Edits to a minibinder against a bacterial histidine kinase

The target is a bacterial histidine kinase, modelled with this sequence: MNKLKEFQSAKDVMSKKVILIDGMASAKEAVEIMRKEKVGALIVKKRHQQDACGIVNVHDFIKGVTLQDKTSEEVNVFEIMTKPVISVPANMDAKYVASLLTNVGIRMAPVEENGEYIGMISLSDLIIENLLF

The starting design is an 86-residue minibinder: MSKPEKALLGVFPVLRRYLRSLRRRARNDDDDDAEEEIAELLEELKKKIKKFKKEPAKNPGNPDGDQLKLIAYWLERTLLQLLRVR

Modelled complex:
């Protein structure tokens, strides 16, 4: 069959594992969760209904803990997270997702559908999962 | 590249600078230079998004045109969320 899939949505290519963490958790707790769940980022919970979620990744720990000569126990996730997290719609074409993430300087984002985060998408996944090659 | 796609590419550098300045302000609560820069970038971002929305795809029902409309709505929603955190 020579019919090509010219269109793959964010939902088609996303990782379905979304792990949330409280912003008051320590950086040590966050890293342990990332190791256990084998994820590259955690979504930081809203503090209240009107709030926004955040995101924390490996680079945040390096910049906010290691390079600051702090212990992982003394730094809370909310101190080093990026907030608000920028999500992408589930039905957005993966090529436009790649363009948005690259040009905005974001490597990973949650995928949103009907107000919920249903997955995670990263620039590395877009390359490795054949969408850009 | 179509005119709508070129207009879209004009939005991203402003959004990136806005996000960087917003993050700098959040790390240093009393950074007056960051606050002033954020205000200027916000106005530029609003203009770029408005211009992008005026450049719809020429072929209605075209998959690229539909995606560009989705991106326009995404940009507005994202901007509003960023303003709420500020």
């Amino acid at each position: 069959m020579n019919k090509l899939k010219e269109f793959q949505s964010a939902k088609d290519v996303m990782s379905k594992k979304v792990i949330l963490i409280d912003g008051m958790a320590s950086a040590k707790e966050a890293v342990e969760i990332m190791r256990k769940e084998k994820v590259g980022a955690l979504i930081v919970k809203k503090r209240h209904q009107q709030d926004a979620c955040g995101i924390v990744n490996v680079h945040d720990f390096i910049k906010g803990v290691t390079l600051q000569d702090k212990t992982s126990e003394e730094v809370n996730v909310f101190e080093i997270m990026t907030k608000p997290v920028i999500s992408v719609p589930a039905n957005m074409d993966a090529k436009y997702v790649a363009s948005l993430l690259t040009n905005v300087g974001i490597r990973m984002a949650p995928v949103e559908e009907n107000g919920e985060y249903i997955g995670m998408i990263s620039l590395s996944d877009l390359i490795i999962e054949n969408l850009l090659f | 590249m179509s005119k709508p796609e070129k207009a879209l590419l004009g939005v991203f550098p402003v959004l990136r600078r806005y996000l960087r300045s917003l993050r700098r302000r959040a790390r240093n609560d009393d950074d007056d230079d960051a606050e002033e820069e954020i205000a200027e970038l916000l106005e530029e971002l609003k203009k770029k998004i408005k211009k992008f929305k005026k450049e719809p795809a020429k072929n209605p029902g075209n998959p690229d045109g539909d995606q560009l409309k989705l991106i326009a709505y995404w940009l507005e929603r994202t901007l509003l969320q960023l303003l709420r955190v500020r």

All structures and binding outcomes described here are predictions from a modelled interface, and none has been measured.

The first mutant changes binder Glu5 to Asp and Leu68 to Ile, and predicted binding is essentially unchanged relative to the template, meaning the best design so far (here the starting design). Glu5, in helix 1, hydrogen bonds to target Tyr96, which the shorter Asp scarcely reaches. In helix 3, Ile68 rests against the same tyrosine as Leu did. Neither edit is carried forward.

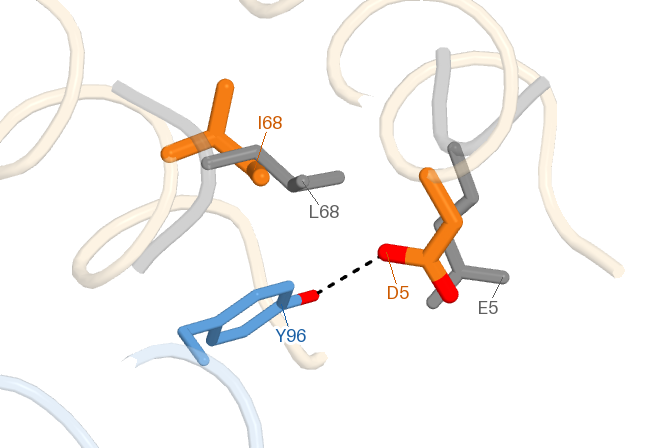
Binder Glu5 to Asp and Leu68 to Ile are shown beside target Tyr96, with old side chains in gray, new ones in orange and target residues in blue. Dashes in these pictures mark polar contacts in a single prediction; the text goes by what most predictions agree on, which may be fewer bonds.

Binder Ile71 to Phe with Leu82 to Tyr, both in helix 3, is predicted to be unfavorable for binding the target. Ile71 lies against target Met92 and Tyr96, whereas Phe keeps Met92 and exchanges Tyr96 for Leu100. Tyr82 retains the contact with target Pro84. Elsewhere, binder Trp74 loses target Ile86 and binder Val85 loses target Pro84, suggesting that one or both larger rings disturb the neighboring packing. The template is retained.

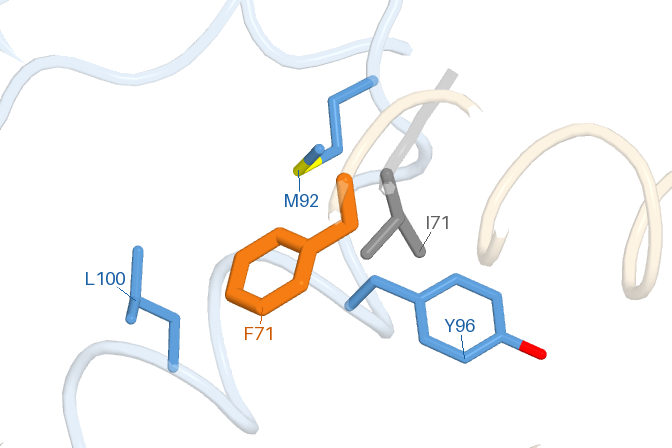
Binder Ile71 to Phe is shown with target Met92, Tyr96 and Leu100.

For binder Arg16 to His with Arg23 to Phe, the prediction is a probable loss in affinity. Both positions are in helix 1. His16 preserves the contact with target Val104 and adds a hydrogen bond to its backbone. Phe23 cannot replace the hydrogen bond from Arg23 to target Thr82 and only grazes target Met81. Binder Leu82 gains target Ile86, while binder Val85 loses target Pro84. The missing bond to Thr82 may contribute, but the edits are not tested separately, and both are dropped.

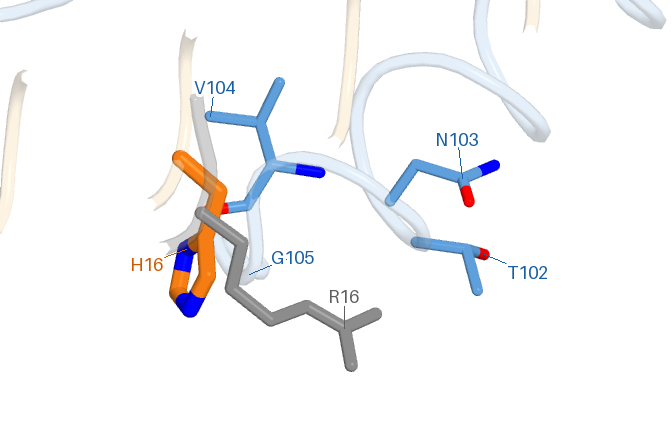
Binder Arg16 to His is shown with target Thr102, Asn103, Val104 and Gly105.

With binder Arg16 to Ile and Leu82 to Ile, predicted binding is greatly weakened relative to the template. The original residues touch target Val104 and Pro84, respectively, but the mutant cannot be placed reliably on the target, so its contacts offer no explanation. Isoleucine branches close to the backbone and may fit these helical positions less well. Neither edit is kept.

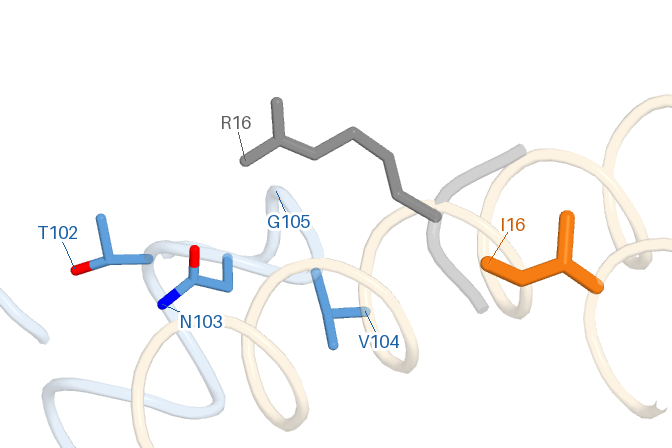
Binder Arg16 to Ile is overlaid on the template pose beside target Thr102, Asn103, Val104 and Gly105.

Binder Gln81 to Lys with Leu82 to Ser, near the end of helix 3, is computed to be strongly unfavorable. In the template, Gln81 has no persistent partner on the target, while Leu82 sits against target Pro84. No dependable bound arrangement emerges for the mutant. A small, polar serine would plausibly cover the proline ring poorly, although the added positive charge could also matter. The template stands.

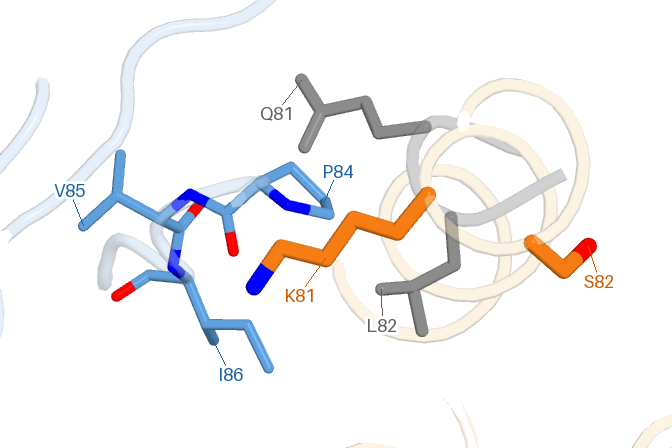
Binder Gln81 to Lys and Leu82 to Ser are overlaid on the template pose near target Pro84, Val85 and Ile86.

Binder Arg16 to Tyr with Leu19 to Phe reads as a likely loss in predicted affinity. These helix 1 positions keep their respective partners, target Val104 and Ile86, and Phe19 also reaches Val104. The losses appear in helix 3, where binder Leu68 leaves target Tyr96 and binder Ile71 leaves target Met92. Added bulk on one helix may therefore alter how the other sits. The pair is discarded.

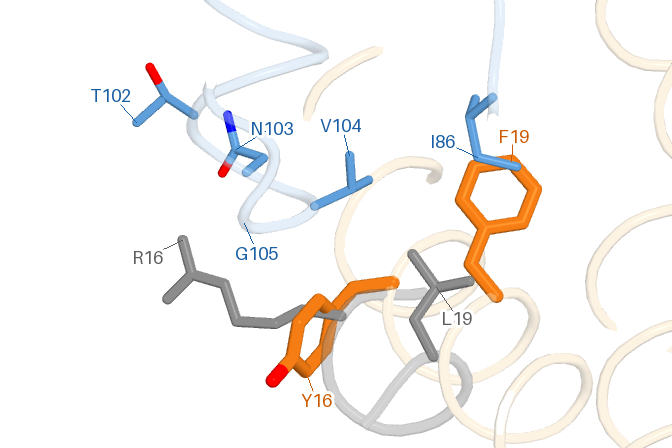
Binder Arg16 to Tyr and Leu19 to Phe are shown with target Ile86 and Thr102 through Gly105.

When binder Glu5 to Val is combined with Arg23 to Leu, modelled binding is much weaker than that of the template. The original helix 1 side chains hydrogen bond to target Tyr96 and Thr82, respectively, and neither hydrocarbon replacement can do so. This is a possible cause, but the mutant yields no trustworthy complex in which to check it. Both edits are set aside.

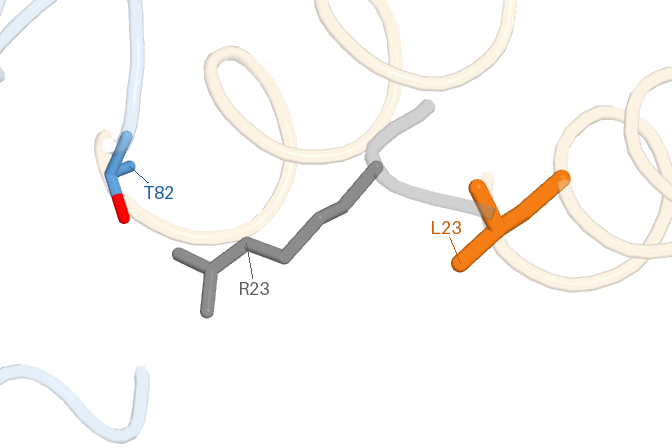
Binder Arg23 to Leu is overlaid on the template pose beside target Thr82.

Binder Phe12 to Leu with Trp74 to His is predicted to be strongly favorable. In helix 1, Phe12 touches target Ser99, Leu100 and Asn103, and the smaller Leu trades Ser99 for Val104. In helix 3, Trp74 lies against target Ile86, Pro89, Met92 and Leu100 and hydrogen bonds to the backbone of target Ser87. His keeps that bond, adds one to the Ser87 side chain and settles along target Ser87, Val88 and Pro89. Binder Pro4 and Val85 gain contacts with target Tyr96 and Ala52, respectively, while binder Leu68 loses Tyr96.

The compact imidazole, which can both donate and accept hydrogen bonds, may suit this target loop better than an indole, and leucine may fit the target helix more closely. The gain cannot be assigned to either edit alone. This mutant becomes the template.

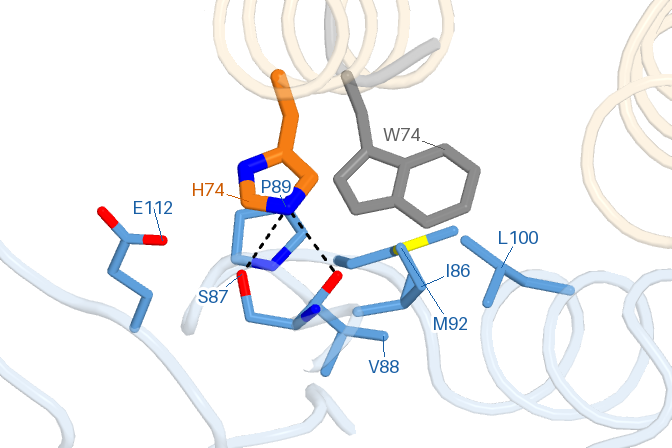
Binder Trp74 to His is shown with target Ile86 through Pro89, Met92, Leu100 and Glu112.

For binder Gln67 to Tyr, a large loss in affinity is expected. Gln67, in helix 3, hydrogen bonds to the backbone of target Asn91 and Asp93 and nestles against target Met92, Asp93 and Tyr96. The placement of the mutant is uncertain, but a rigid aromatic ring probably cannot reproduce the bonds of the slender amide in this space. Gln67 is retained.

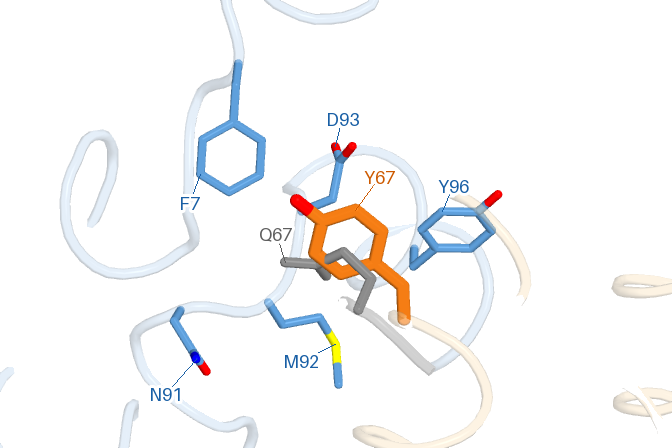
Binder Gln67 to Tyr is shown with target Phe7, Asn91, Met92, Asp93 and Tyr96.

With binder His74 to Trp and Val85 to Asp, computed binding is sharply weakened relative to the template. Trp again reaches target Ile86, Met92 and Leu100, but bonds only to the backbone of target Ser87. Val85, at the end of helix 3, touches target Asp51, Ala52 and Pro84, whereas Asp keeps only the Pro84 packing and brings a negative charge close to Asp51. The binder shifts, its Arg16 losing target Asn103 and its Ile71 losing target Met92. Charge repulsion and the missing serine bond may both contribute, and neither edit is adopted.

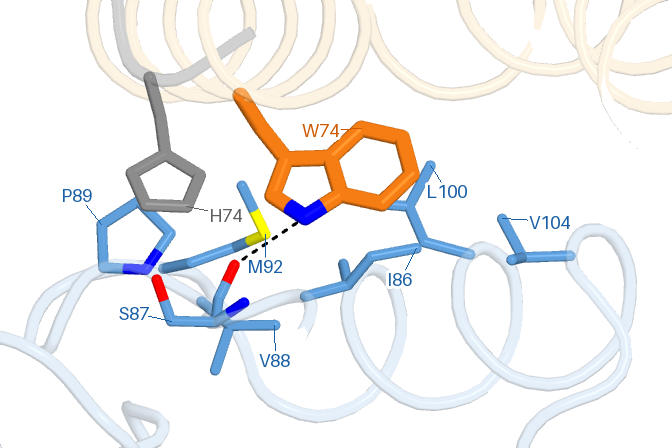
Binder His74 to Trp is shown with target Ile86 through Pro89, Met92, Leu100 and Val104.

Binder Gln67 to Pro is modelled as highly unfavorable for binding the target. No reliable complex is obtained. Proline lacks the side-chain amide that bonds to the backbone of target Asn91 and Asp93, and it could also distort helix 3. Because tyrosine fares similarly here, loss of the amide is the simplest shared explanation. The edit is dropped.

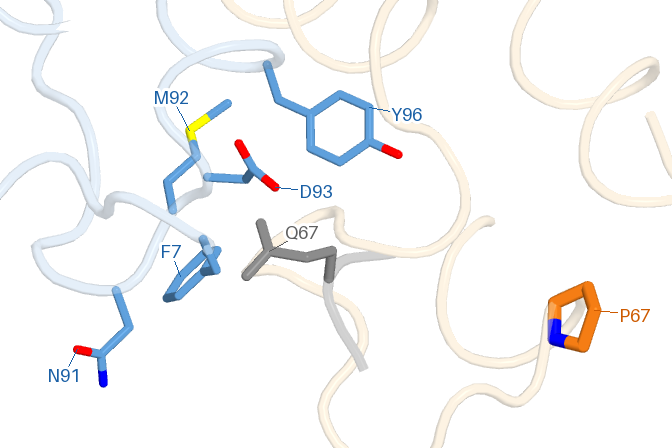
Binder Gln67 to Pro is overlaid on the template pose among target Phe7, Asn91, Met92, Asp93 and Tyr96.

The prediction for binder Arg16 to Met with His74 to Asn is a probable large loss in affinity. In the template, Arg16 leans on target Asn103 and Val104, and His74 engages target Ser87 through Pro89. Asparagine can form hydrogen bonds but has no ring to lay against that loop. With paired edits and no well-defined binding mode, the cause remains unresolved. The template is kept.

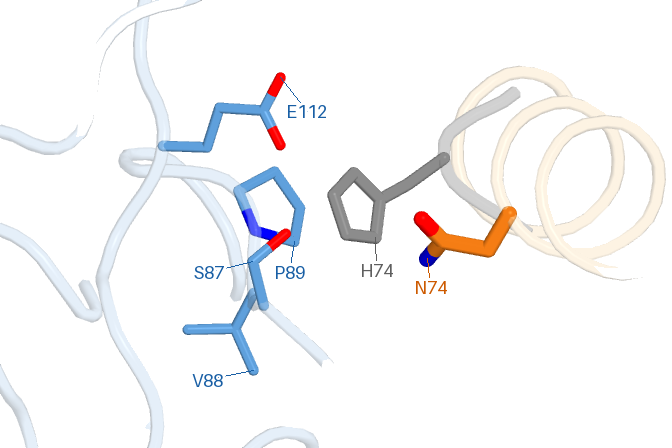
Binder His74 to Asn is overlaid on the template pose with target Ser87, Val88, Pro89 and Glu112.

Binder His74 to Tyr alone leaves predicted binding greatly weakened relative to the template. Tyr touches target Val88, Pro89 and Glu112 but forms no hydrogen bond to target Ser87. The binder moves on the target, and its Pro4 loses target Tyr96. An aromatic ring thus appears insufficient here without the size and geometry needed to bond to the serine. His74 stays.

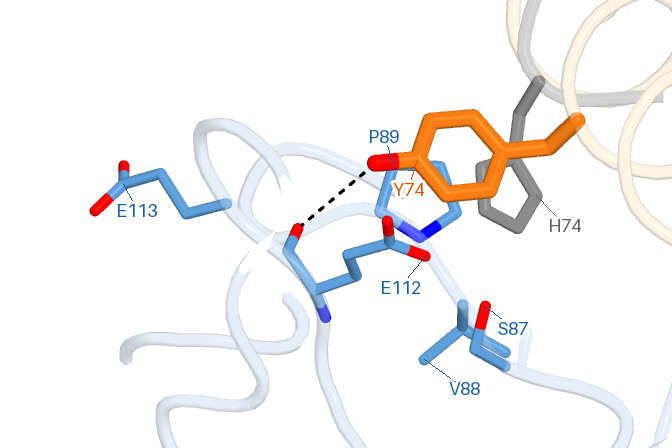
Binder His74 to Tyr is shown with target Ser87, Val88, Pro89, Glu112 and Glu113.

Binder Ala26 to Lys is predicted to be favorable. Ala26, in helix 1, makes no lasting contact with the target, whereas the long lysine hydrogen bonds to the backbone of target Phe78 and lies against target Glu79. Around target Tyr96, a hydrogen bond from binder Glu5 and packing by binder Leu68 are gained, and the contact from binder Pro4 is lost. Lysine probably helps by extending the interface, and its positive charge may suit the nearby glutamate, although no salt bridge is modelled. This mutant becomes the template.

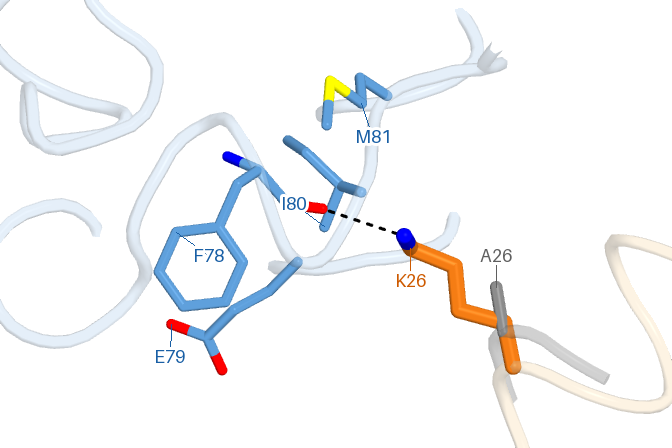
Binder Ala26 to Lys is shown with target Phe78, Glu79, Ile80 and Met81.

Binder Leu8 to Ile is expected to cause a large loss in affinity. Leu8, in helix 1, rests on target Tyr96, while Ile maintains no contact with the target. Since the residues are isomers, shape is the likely cause: moving the branch toward the backbone may take the side chain away from the ring and suit the helix less well. Leu8 is retained.

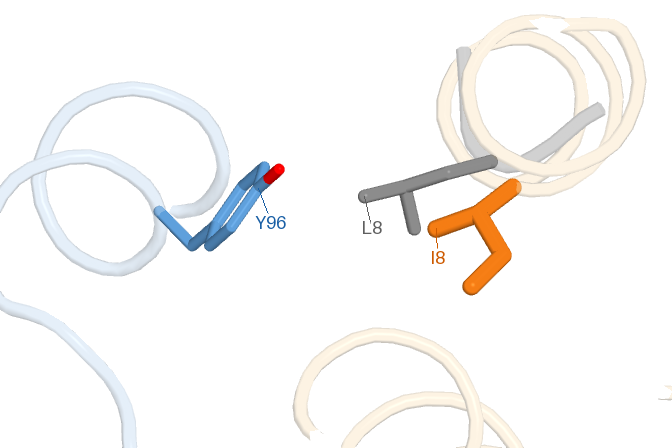
Binder Leu8 to Ile is shown beside target Tyr96.

With binder Leu9 to Phe and Leu12 to Arg, both in helix 1, modelled binding falls far below that of the template. Position 9 only brushes the target before and after the edit. Arg12 keeps target Asn103 but gives up target Leu100 and Val104, a nonpolar patch that would plausibly disfavor a charged group. Binder Ser2 and Pro4 pick up target Tyr96, and binder Leu8 reaches target Leu100. However, the hydrogen bonds from binder Glu5 and Lys26 disappear, as does the contact of binder Leu15 with target Ile86. Neither edit is isolated, and neither is kept.

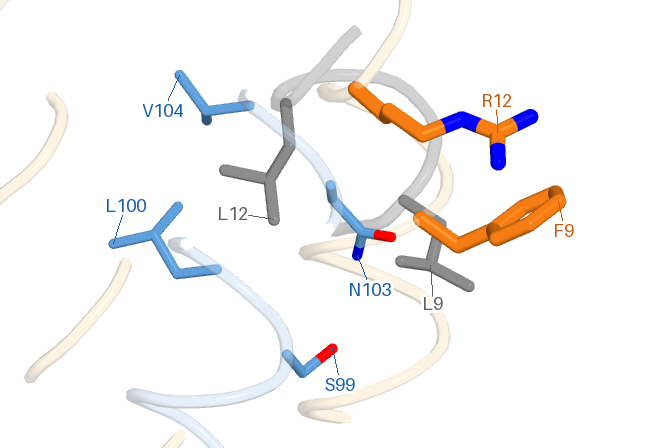
Binder Leu9 to Phe and Leu12 to Arg are shown with target Ser99, Leu100, Asn103 and Val104.

Binder Leu70 to Ser has essentially no predicted effect on binding. Leu70, in helix 3, covers target Pro89, Asn91 and Met92, whereas Ser hydrogen bonds to Asn91. Binder Gln67 also loses its contact with target Tyr96. The new bond may roughly offset the lost packing, and the template keeps Leu70.

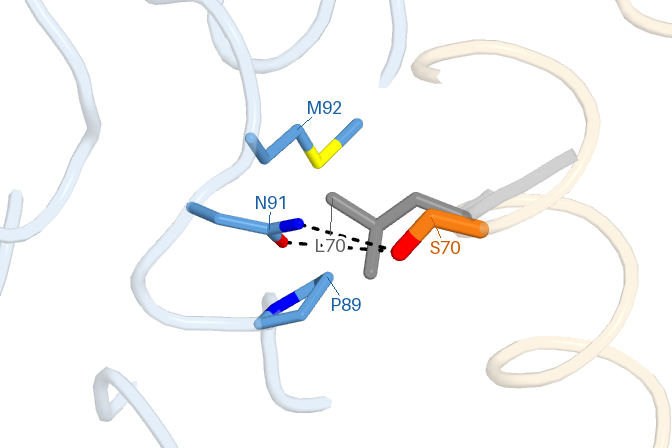
Binder Leu70 to Ser is shown with target Pro89, Asn91 and Met92.

The best design overall carries Phe12 to Leu, Ala26 to Lys and Trp74 to His. Its interface is modelled with confidence, and it is predicted to bind far better than the starting design.

Its sequence is: MSKPEKALLGVLPVLRRYLRSLRRRKRNDDDDDAEEEIAELLEELKKKIKKFKKEPAKNPGNPDGDQLKLIAYHLERTLLQLLRVR

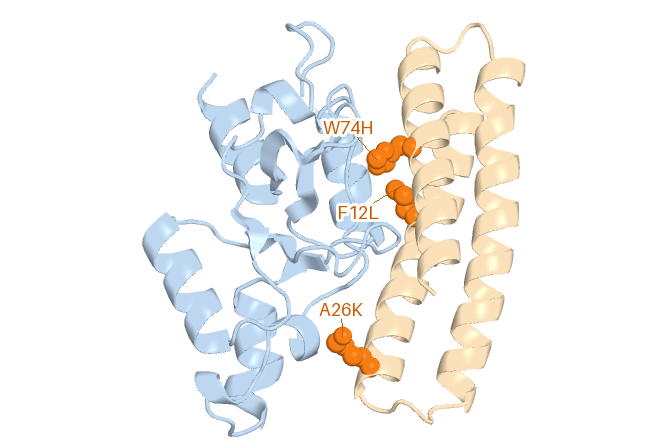
The final complex is shown with the target in pale blue, the binder in pale orange and binder Leu12, Lys26 and His74 as orange spheres.

Against this target, the predictions favor closely fitted polar groups along the loop from target Ser87 to Asp93. Binder position 74 does best with histidine, which bonds to both the backbone and side chain of Ser87, and position 67 with glutamine, which bonds to the loop backbone. On the target helix bearing Tyr96, Leu100 and Val104, they favor leucines at binder positions 8 and 12. A long hydrogen-bond donor, lysine at binder position 26, extends the interface to target Phe78 and Glu79. In the final model, nonpolar binder Leu15, Leu19, Ile71, Leu82 and Val85 together cover target Pro84, Ile86 and Met92, and binder Asp64, which is never varied, forms a salt bridge with target Lys95.

The predictions tolerate binder Asp5 with Ile68, and serine at position 70. They disfavor isoleucine at 8, tyrosine or proline at 67 and tyrosine at 74. On the weaker evidence of paired edits, they also argue against replacing binder Arg16, Arg23 or Leu82, adding aromatic bulk at 19 or 71, placing a charge at 12, or putting an acidic residue at 85 beside target Asp51.